The target is a DUF6876 domain-containing protein from Acetobacteraceae.

Target sequence: MSIENITQANLSQFTGTVNYTRFMGNLLLTDGVMFLVKNRAGWILDIIVSVRCLPSIKAEEKEFWTLKVDLEAHTAVITATDGDKGDGPIQLYRQVINYTDFPLKELKLYVIEEGPYKVVMLNSEW

Starting minibinder sequence: QTEREKILDKAVKKLAKYFKDKKNYDLLSYDELAELLKEYADEFGIKTPEELAQFFSELFRRYRKQ

Predicted starting complex, target first:
Amino acid sequence: MSIENITQANLSQFTGTVNYTRFMGNLLLTDGVMFLVKNRAGWILDIIVSVRCLPSIKAEEKEFWTLKVDLEAHTAVITATDGDKGDGPIQLYRQVINYTDFPLKELKLYVIEEGPYKVVMLNSEW
Amino acid sequence: QTEREKILDKAVKKLAKYFKDKKNYDLLSYDELAELLKEYADEFGIKTPEELAQFFSELFRRYRKQ
């Protein structure tokens, strides 16, 4: 499929989920996140899996992920925070992405602990 | 092909075989994934969680390309 199918219009249609799809790392993906995977953006999930071992990430029940893309340079930065527990958000992870054709300037995802699993969802699905 | 790349190639093949043999994209916990690939992580010289995260990042990037 094409990464150009990832538009704000298409993403905004995901306001909840019917299905949870299993992914490695004990992740469960919502329908909106599966849309990302099906349209050549699964590498975002790979990054989320790769950092499961970090103590800062393991300590959190809720992770707030933001991908910020420079559409002209085709570069991005992805970050995870604990949100804001009253003292401002604490950065849990940061990675520079040297190349991406991701077509939106910003993508927000949540990773929420649910029993033995972590559910990954679009911000519109929370 | 560097020694690091050879290790990653072997790890990718191990991961691919695991998913093929399961016949069902069964979920690996992070601990199970780490155990499956432990010998390659050890060979890579991984000492810290940050190094392990980088190892998996490079592994998954390589896995996705094949």

None of these binders has been made or tested; all structures and effects on binding are predictions.

The starting sequence is the template for the first design, which combines Leu27Ser, Ala53Tyr and Arg64Trp. The binder's loop residue Leu27 rests on target Arg22 and Phe23. In helix 3, Ala53 meets target Val51 and Leu54, while Arg64 contacts target Gly42 and Trp43 and forms a salt bridge with Asp46. Modeling suggests that the binder loses much of its affinity. No reliable bound structure emerges, but losing the salt bridge is one plausible cause.

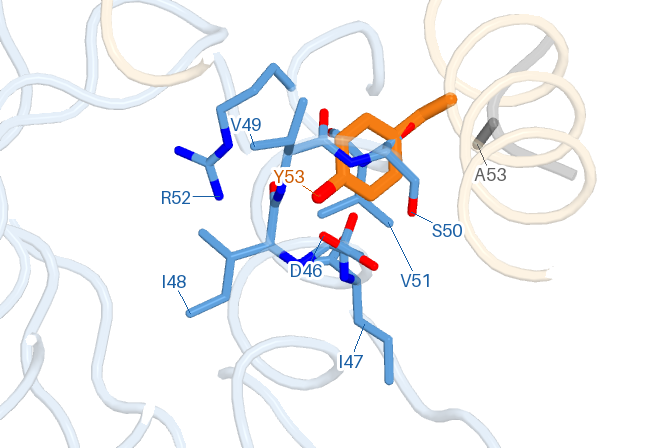
Ala53Tyr, overlaid on the template's pose near target Ser50 and Val51, with the old side chain gray, the new one orange and target residues blue. Dashes in these pictures mark polar contacts in a single prediction; the text counts only contacts that most of the models share.

The next design carries Leu27Ala, Leu28Phe and Glu50Asp. Next to Leu27 in the binder's loop, Leu28 shares a backbone hydrogen bond with target Gly25, and Glu50 in helix 3 leans on target Leu54. According to the prediction, these substitutions make the binder far worse at holding the target. Its placement is uncertain, so a disturbed fit of the loop is only a guess.

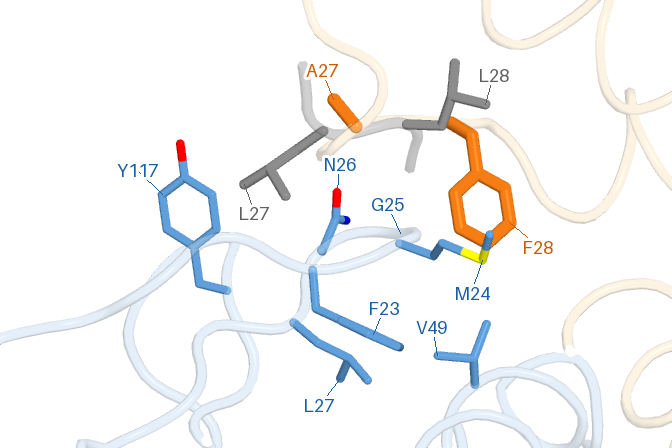
Leu28Phe and Leu27Ala beside target Phe23, Met24 and Gly25.

Asp21Glu alters a helix 1 residue with no stable target contact, and Glu50Gln removes the charge beside target Leu54. In this variant, predicted recognition of the target is much poorer. The complex is too uncertain to explain why such mild changes cost so much.

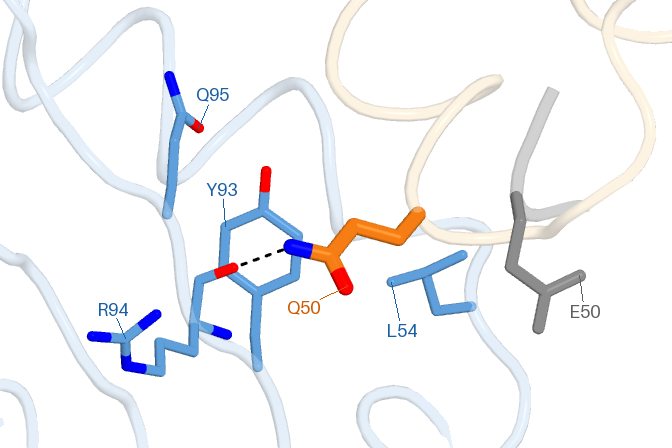
Glu50Gln near target Leu54, Tyr93 and Arg94.

Leu27Glu and Leu28Gln change the loop leucines that meet target Arg22, Phe23 and Gly25. Alongside them, Phe60Lys replaces a helix 3 ring lying on target Met24, Asp46, Val49 and Ser50. Once these are made, the computed interaction is severely undermined. The binder finds no definite position, possibly because polar groups suit the greasy patch around target Met24 poorly.

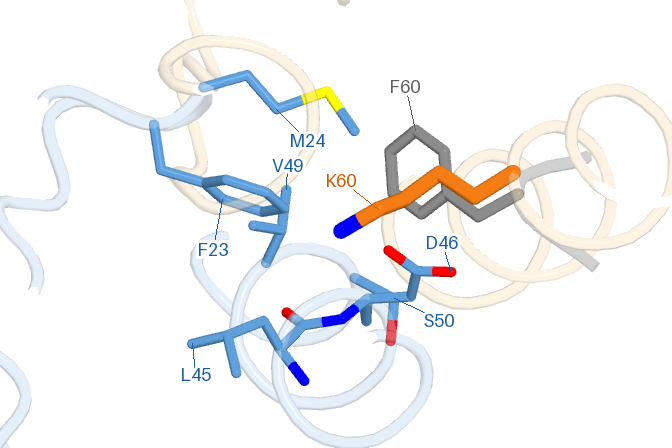
Phe60Lys, overlaid on the template's pose, among target Met24, Asp46, Val49 and Ser50.

Ser29Asp, Glu35Lys and Ala53Ile come next. Loop residue Ser29 grazes target Gly25 and Asn26, Glu35 in helix 2 has no lasting contact, and Ala53 faces target Val51 and Leu54. Bearing these substitutions, the binder is predicted to bind about as strongly as the template, which is kept. Ile53 additionally reaches target Ser50 and Tyr93, but the binder shifts, losing its backbone hydrogen bond to target Gly25 and the packing of Pro49 on target Cys53 and Pro55. Gains and losses may cancel.

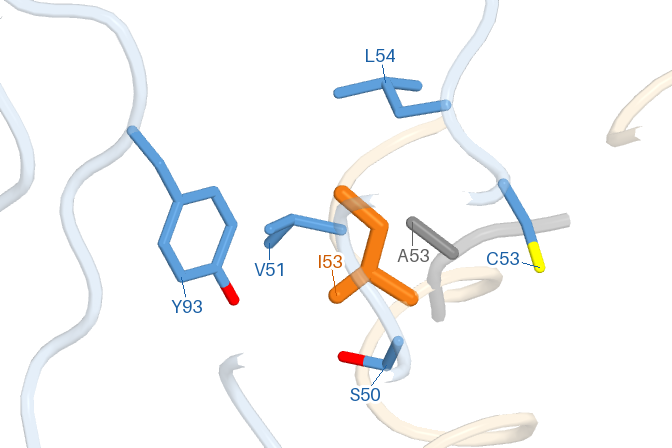
Ala53Ile against target Ser50, Val51, Leu54 and Tyr93.

Tyr25Pro, at a loop position without steady contact, is paired with Ala53Val, again opposite target Val51 and Leu54. Modeling suggests a large gain in affinity, and this design becomes the template. Val53 adds contacts with target Ser50 and Tyr93, and Pro25 lies against target Arg22. The binder shifts, giving up the same contacts at Leu28 and Pro49, but now Asp26 forms a salt bridge with target Arg22 and Tyr30 hydrogen-bonds to the backbone of target Met24. Since isoleucine reaches the same target residues as valine, the reseated loop may matter too, although neither substitution is tested alone.

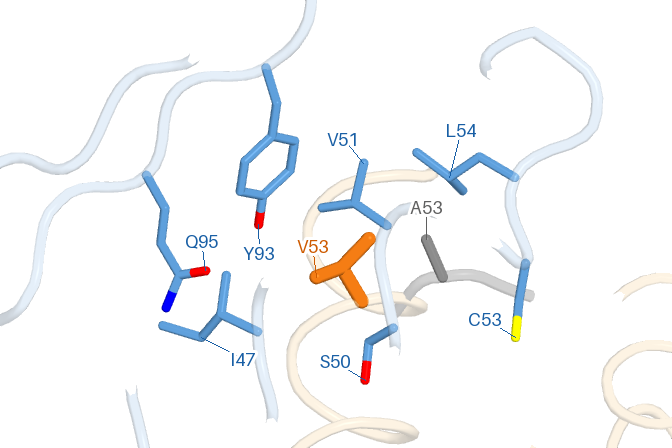
Ala53Val against target Ser50, Val51, Leu54 and Tyr93.

On the new template, Leu28Glu replaces a leucine resting on target Gly25, and Glu50Ala trims a side chain that now skims target Tyr93 and Arg94. According to the prediction, the pair leaves the binder much less able to hold the target. Neither new residue keeps a steady contact, and Tyr30 parts from target Cys53. A carboxylate probably prefers water to the surface that leucine covers.

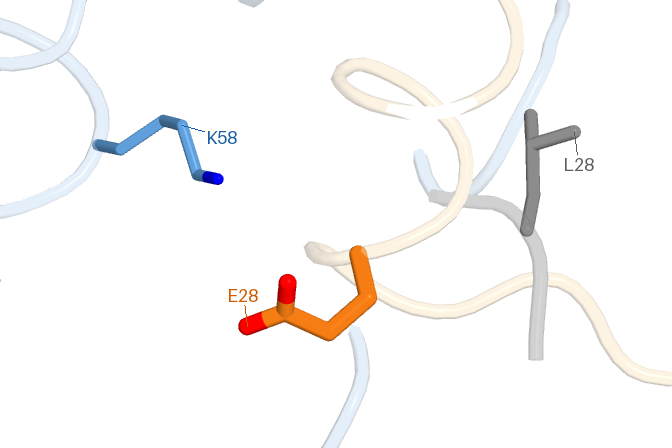
Leu28Glu and target Lys58, with the template overlaid on the new pose.

Leu52Met and Arg64His both fall in helix 3. Leu52 only brushes target Leu54, whereas Arg64 lies along target Phe23, Met24 and Gly42 and pairs with Asp46. Modeled recognition is far poorer in this variant. There is no dependable structure, but a short, mostly neutral histidine is unlikely to replace arginine's reach and charge.

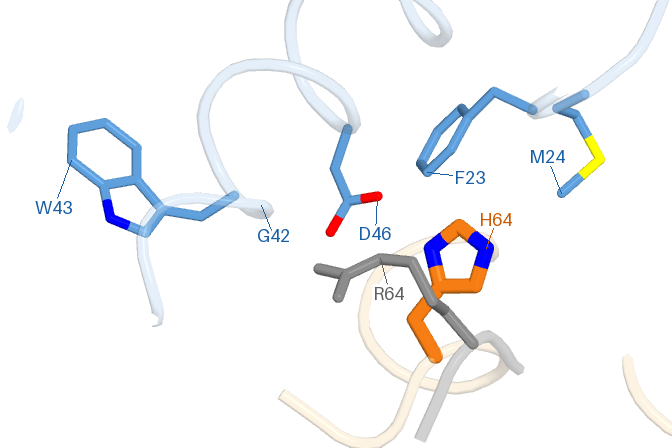
Arg64His near target Phe23, Met24, Gly42 and Asp46.

Another design joins Asp26Val, Ser57Ala and Phe60Trp. Asp26 pairs with target Arg22 and hydrogen-bonds to Tyr117, Ser57 in helix 3 sits on target Asp46 and Ile47, and Phe60 covers the patch around target Met24 and Val49. Once the three are made, the predicted interaction is greatly weakened. The binding mode is unresolved; the missing charge or the larger ring could be responsible.

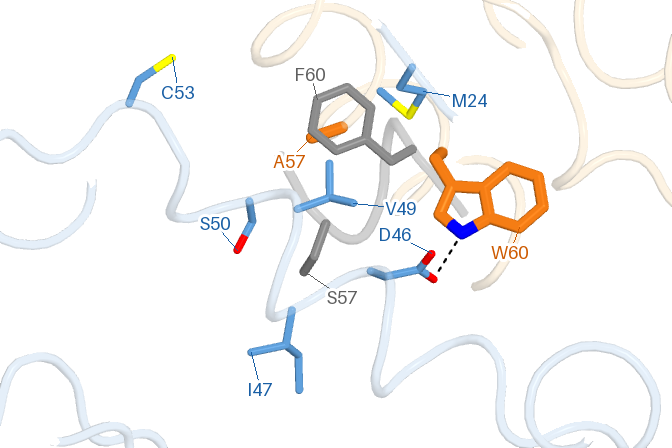
Phe60Trp and Ser57Ala facing target Met24, Asp46, Ile47 and Ser50.

Ser57Ala is then combined with Lys38Met and Phe56Met. Lys38 in helix 2 has no regular partner on the target, and Phe56 in helix 3 presses on target Ser50 and Cys53. Bearing these substitutions, the binder is expected to bind more strongly, and it becomes the template. Ala57 keeps serine's contacts, including a backbone hydrogen bond to target Ser50, while Met38 makes none. Met56 touches the target only lightly, and Tyr30 gains target Val49. Removing the ring at 56 may let Tyr30 settle, but the credit cannot be divided.

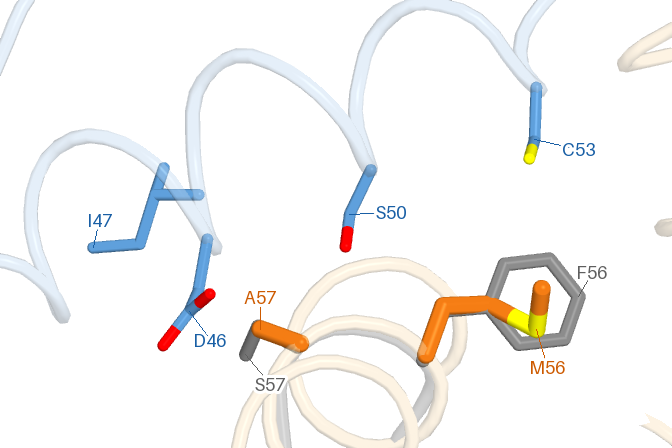
Ser57Ala and Phe56Met opposite target Asp46, Ile47, Ser50 and Cys53.

Val53Ala, Met56Phe and Ala57Ser restore the original helix 3, on the face that meets the target from Asp46 to Leu54 and at Tyr93. Modeling suggests that affinity falls steeply. No clear complex forms even with Pro25 present, which implies that the proline needs help from this helix.

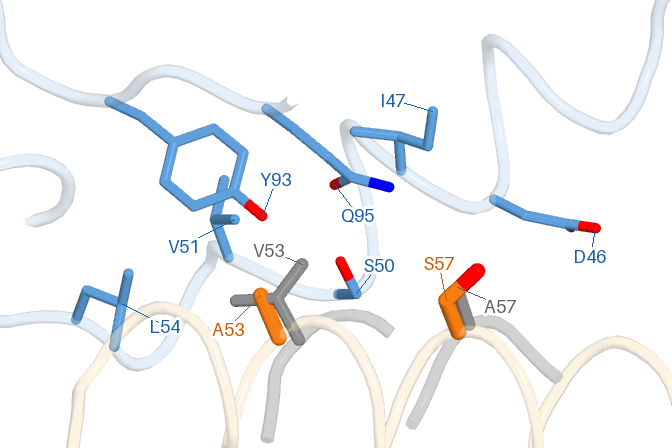
Val53Ala and Ala57Ser near target Ile47, Ser50, Val51 and Tyr93.

Leu33Met and Tyr40Ile change two helix 2 residues that have no persistent target contact. According to the prediction, they make the binder far worse at holding the target. The binder cannot be placed with confidence, and contacts do not explain the loss; its own packing may be disturbed.

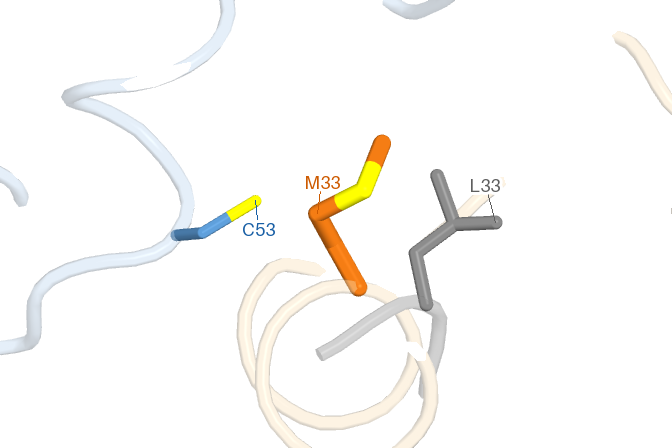
Leu33Met, overlaid on the template's pose, with target Cys53.

Asp31Tyr, Phe60Thr and Arg61Asn follow. Asp31 in helix 2 forms a salt bridge with target Lys58, Phe60 covers target Met24, Val49 and Ser50, and Arg61 just reaches target Asp46. In this variant, computed recognition is much poorer. The bound geometry is unclear, though losing both a charge pair and a broad nonpolar contact is a likely cause.

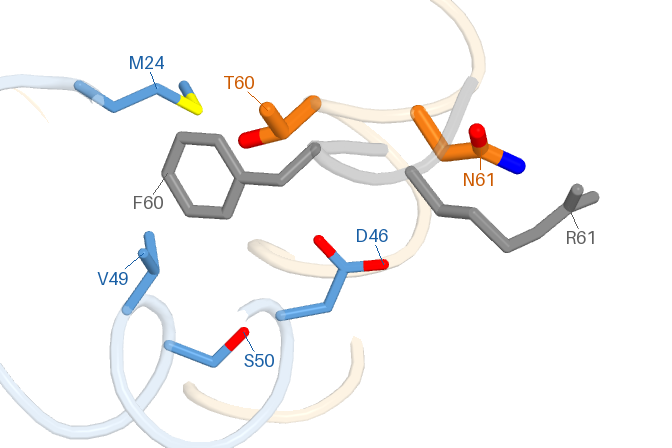
Phe60Thr and Arg61Asn beside target Met24, Asp46, Val49 and Ser50.

Leu28Ala shortens the side chain on target Gly25, and Ala34Gly removes a helix 2 methyl group that grazes target Cys53. Once both are made, the modeled interaction is heavily undermined. Ala28 hardly reaches target Gly25, Tyr30 leaves target Val49, and the salt bridge to target Lys58 opens. Thinner loop packing or a more flexible helix could loosen this region.

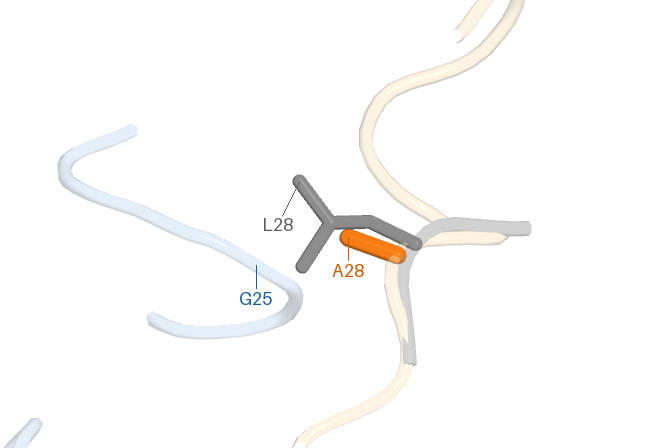
Leu28Ala next to target Gly25.

Asp31Glu lengthens the partner of target Lys58, while Phe44Leu in helix 2 and Thr48Pro in the following loop alter residues without stable target contacts. Bearing all three, the binder is predicted to bind far less strongly. Glu31 keeps the salt bridge, although Tyr30 loses target Val49. So small a contact change explains little, and the cost may lie in the binder's fold.

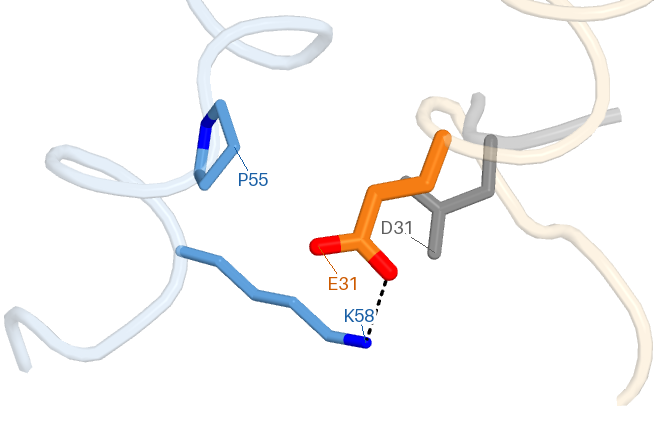
Asp31Glu near target Pro55 and Lys58.

Ala34Ile and Met56Tyr enlarge two residues that lightly touch target Cys53, with Met56 also skimming target Ser50. Modeling suggests a large loss of affinity. Ile34 now sits against target Cys53, but Tyr56 only brushes target Ser50, and the binder loses a hydrogen bond to target Asn26, the salt bridge to Lys58 and its contact with Gln95. The added bulk may wedge the surfaces apart.

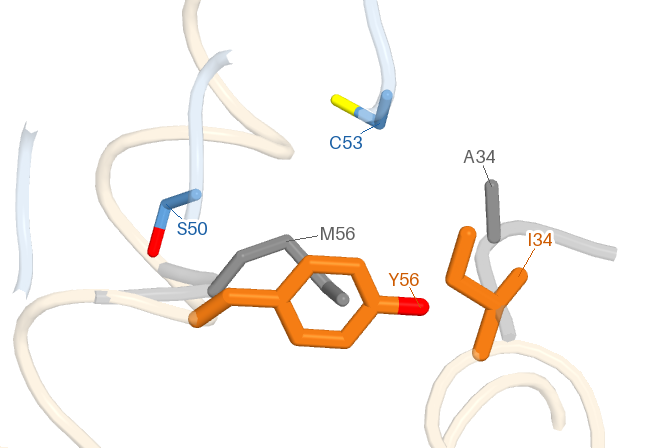
Met56Tyr and Ala34Ile by target Ser50 and Cys53.

Asp26Ala removes the carboxylate that engages target Arg22 and Tyr117, and Val53Ala shrinks the side chain among target Ser50, Val51, Leu54 and Tyr93. According to the prediction, the binder's hold becomes much weaker. Ala26 merely grazes target Pro116, Ala53 keeps only target Ser50 and Tyr93, and Ala57 comes away from target Asp46 and Ile47. Both the polar and the nonpolar losses probably contribute.

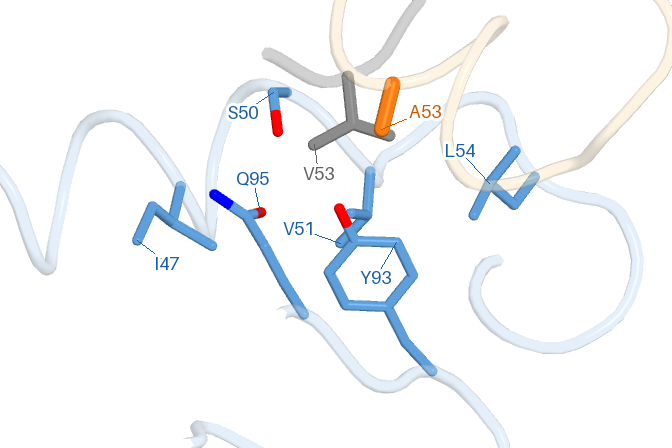
Val53Ala among target Ser50, Val51, Leu54 and Tyr93.

Tyr30His, Ala57Tyr and Phe60His are made together. Tyr30 in helix 2 hydrogen-bonds to target Met24 and Asn26 and lies on Val49, Arg52 and Cys53. Ala57 and Phe60 both meet the target helix around Ser50. Predicted recognition is far poorer in this variant. His30 touches target Leu27 and Arg52 without the hydrogen bonds, and neither Tyr57 nor His60 retains target Ser50. Histidine may be too short at 30 and too polar at 60, and tyrosine too large at 57.

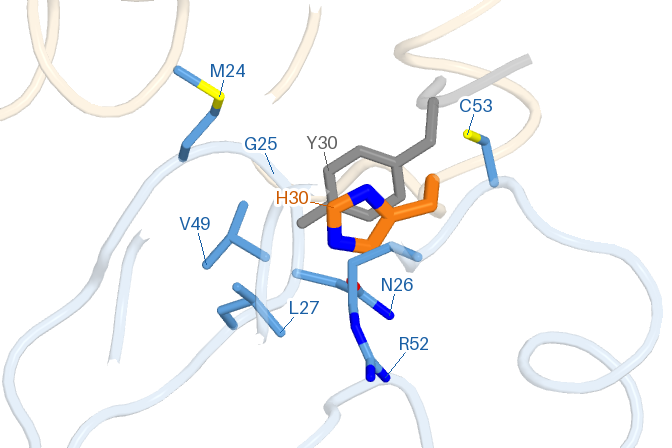
Tyr30His among target Met24, Asn26, Leu27, Val49 and Arg52.

The best design overall is the template carrying Tyr25Pro, Lys38Met, Ala53Val, Phe56Met and Ser57Ala. It is predicted to bind far better than the start, with a confidently modeled interface.

Final sequence: QTEREKILDKAVKKLAKYFKDKKNPDLLSYDELAELLMEYADEFGIKTPEELVQFMAELFRRYRKQ

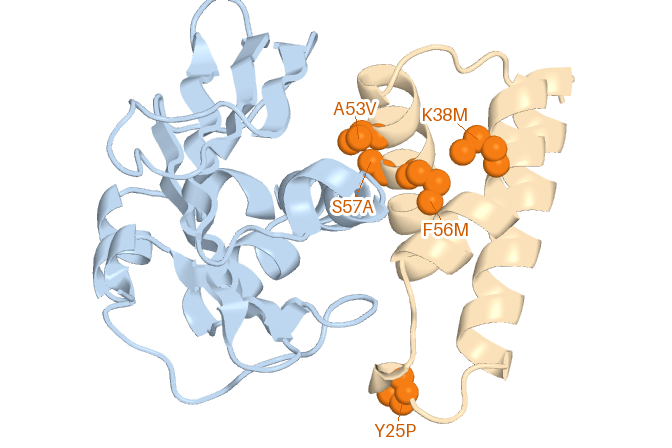
The final complex, with the target pale blue, the binder pale orange and side chains that differ from the start as orange spheres.

The predictions favor a binder that lays a closely fitted nonpolar face along target residues Asp46 to Leu54. Because substitutions come in groups, each preference is an inference. On the binder, that face wants a compact branched residue such as valine at 53, a small one at 57, phenylalanine at 60, and perhaps flexible methionine over a ring at 56. Tyr30 supplies both packing and hydrogen bonds, while Pro25 and Leu28 seat the loop on target Arg22 and Gly25. Around this center, the models favor complementary charges: Asp26 for target Arg22, Asp31 for target Lys58 and Arg64 for target Asp46.

The predictions disfavor removing those charges, putting small or polar residues at binder positions 28 or 60, shrinking Tyr30 or Val53, and adding bulk at 34, 56 or 57. Changes away from the interface, as at binder positions 33 and 40, also call for caution.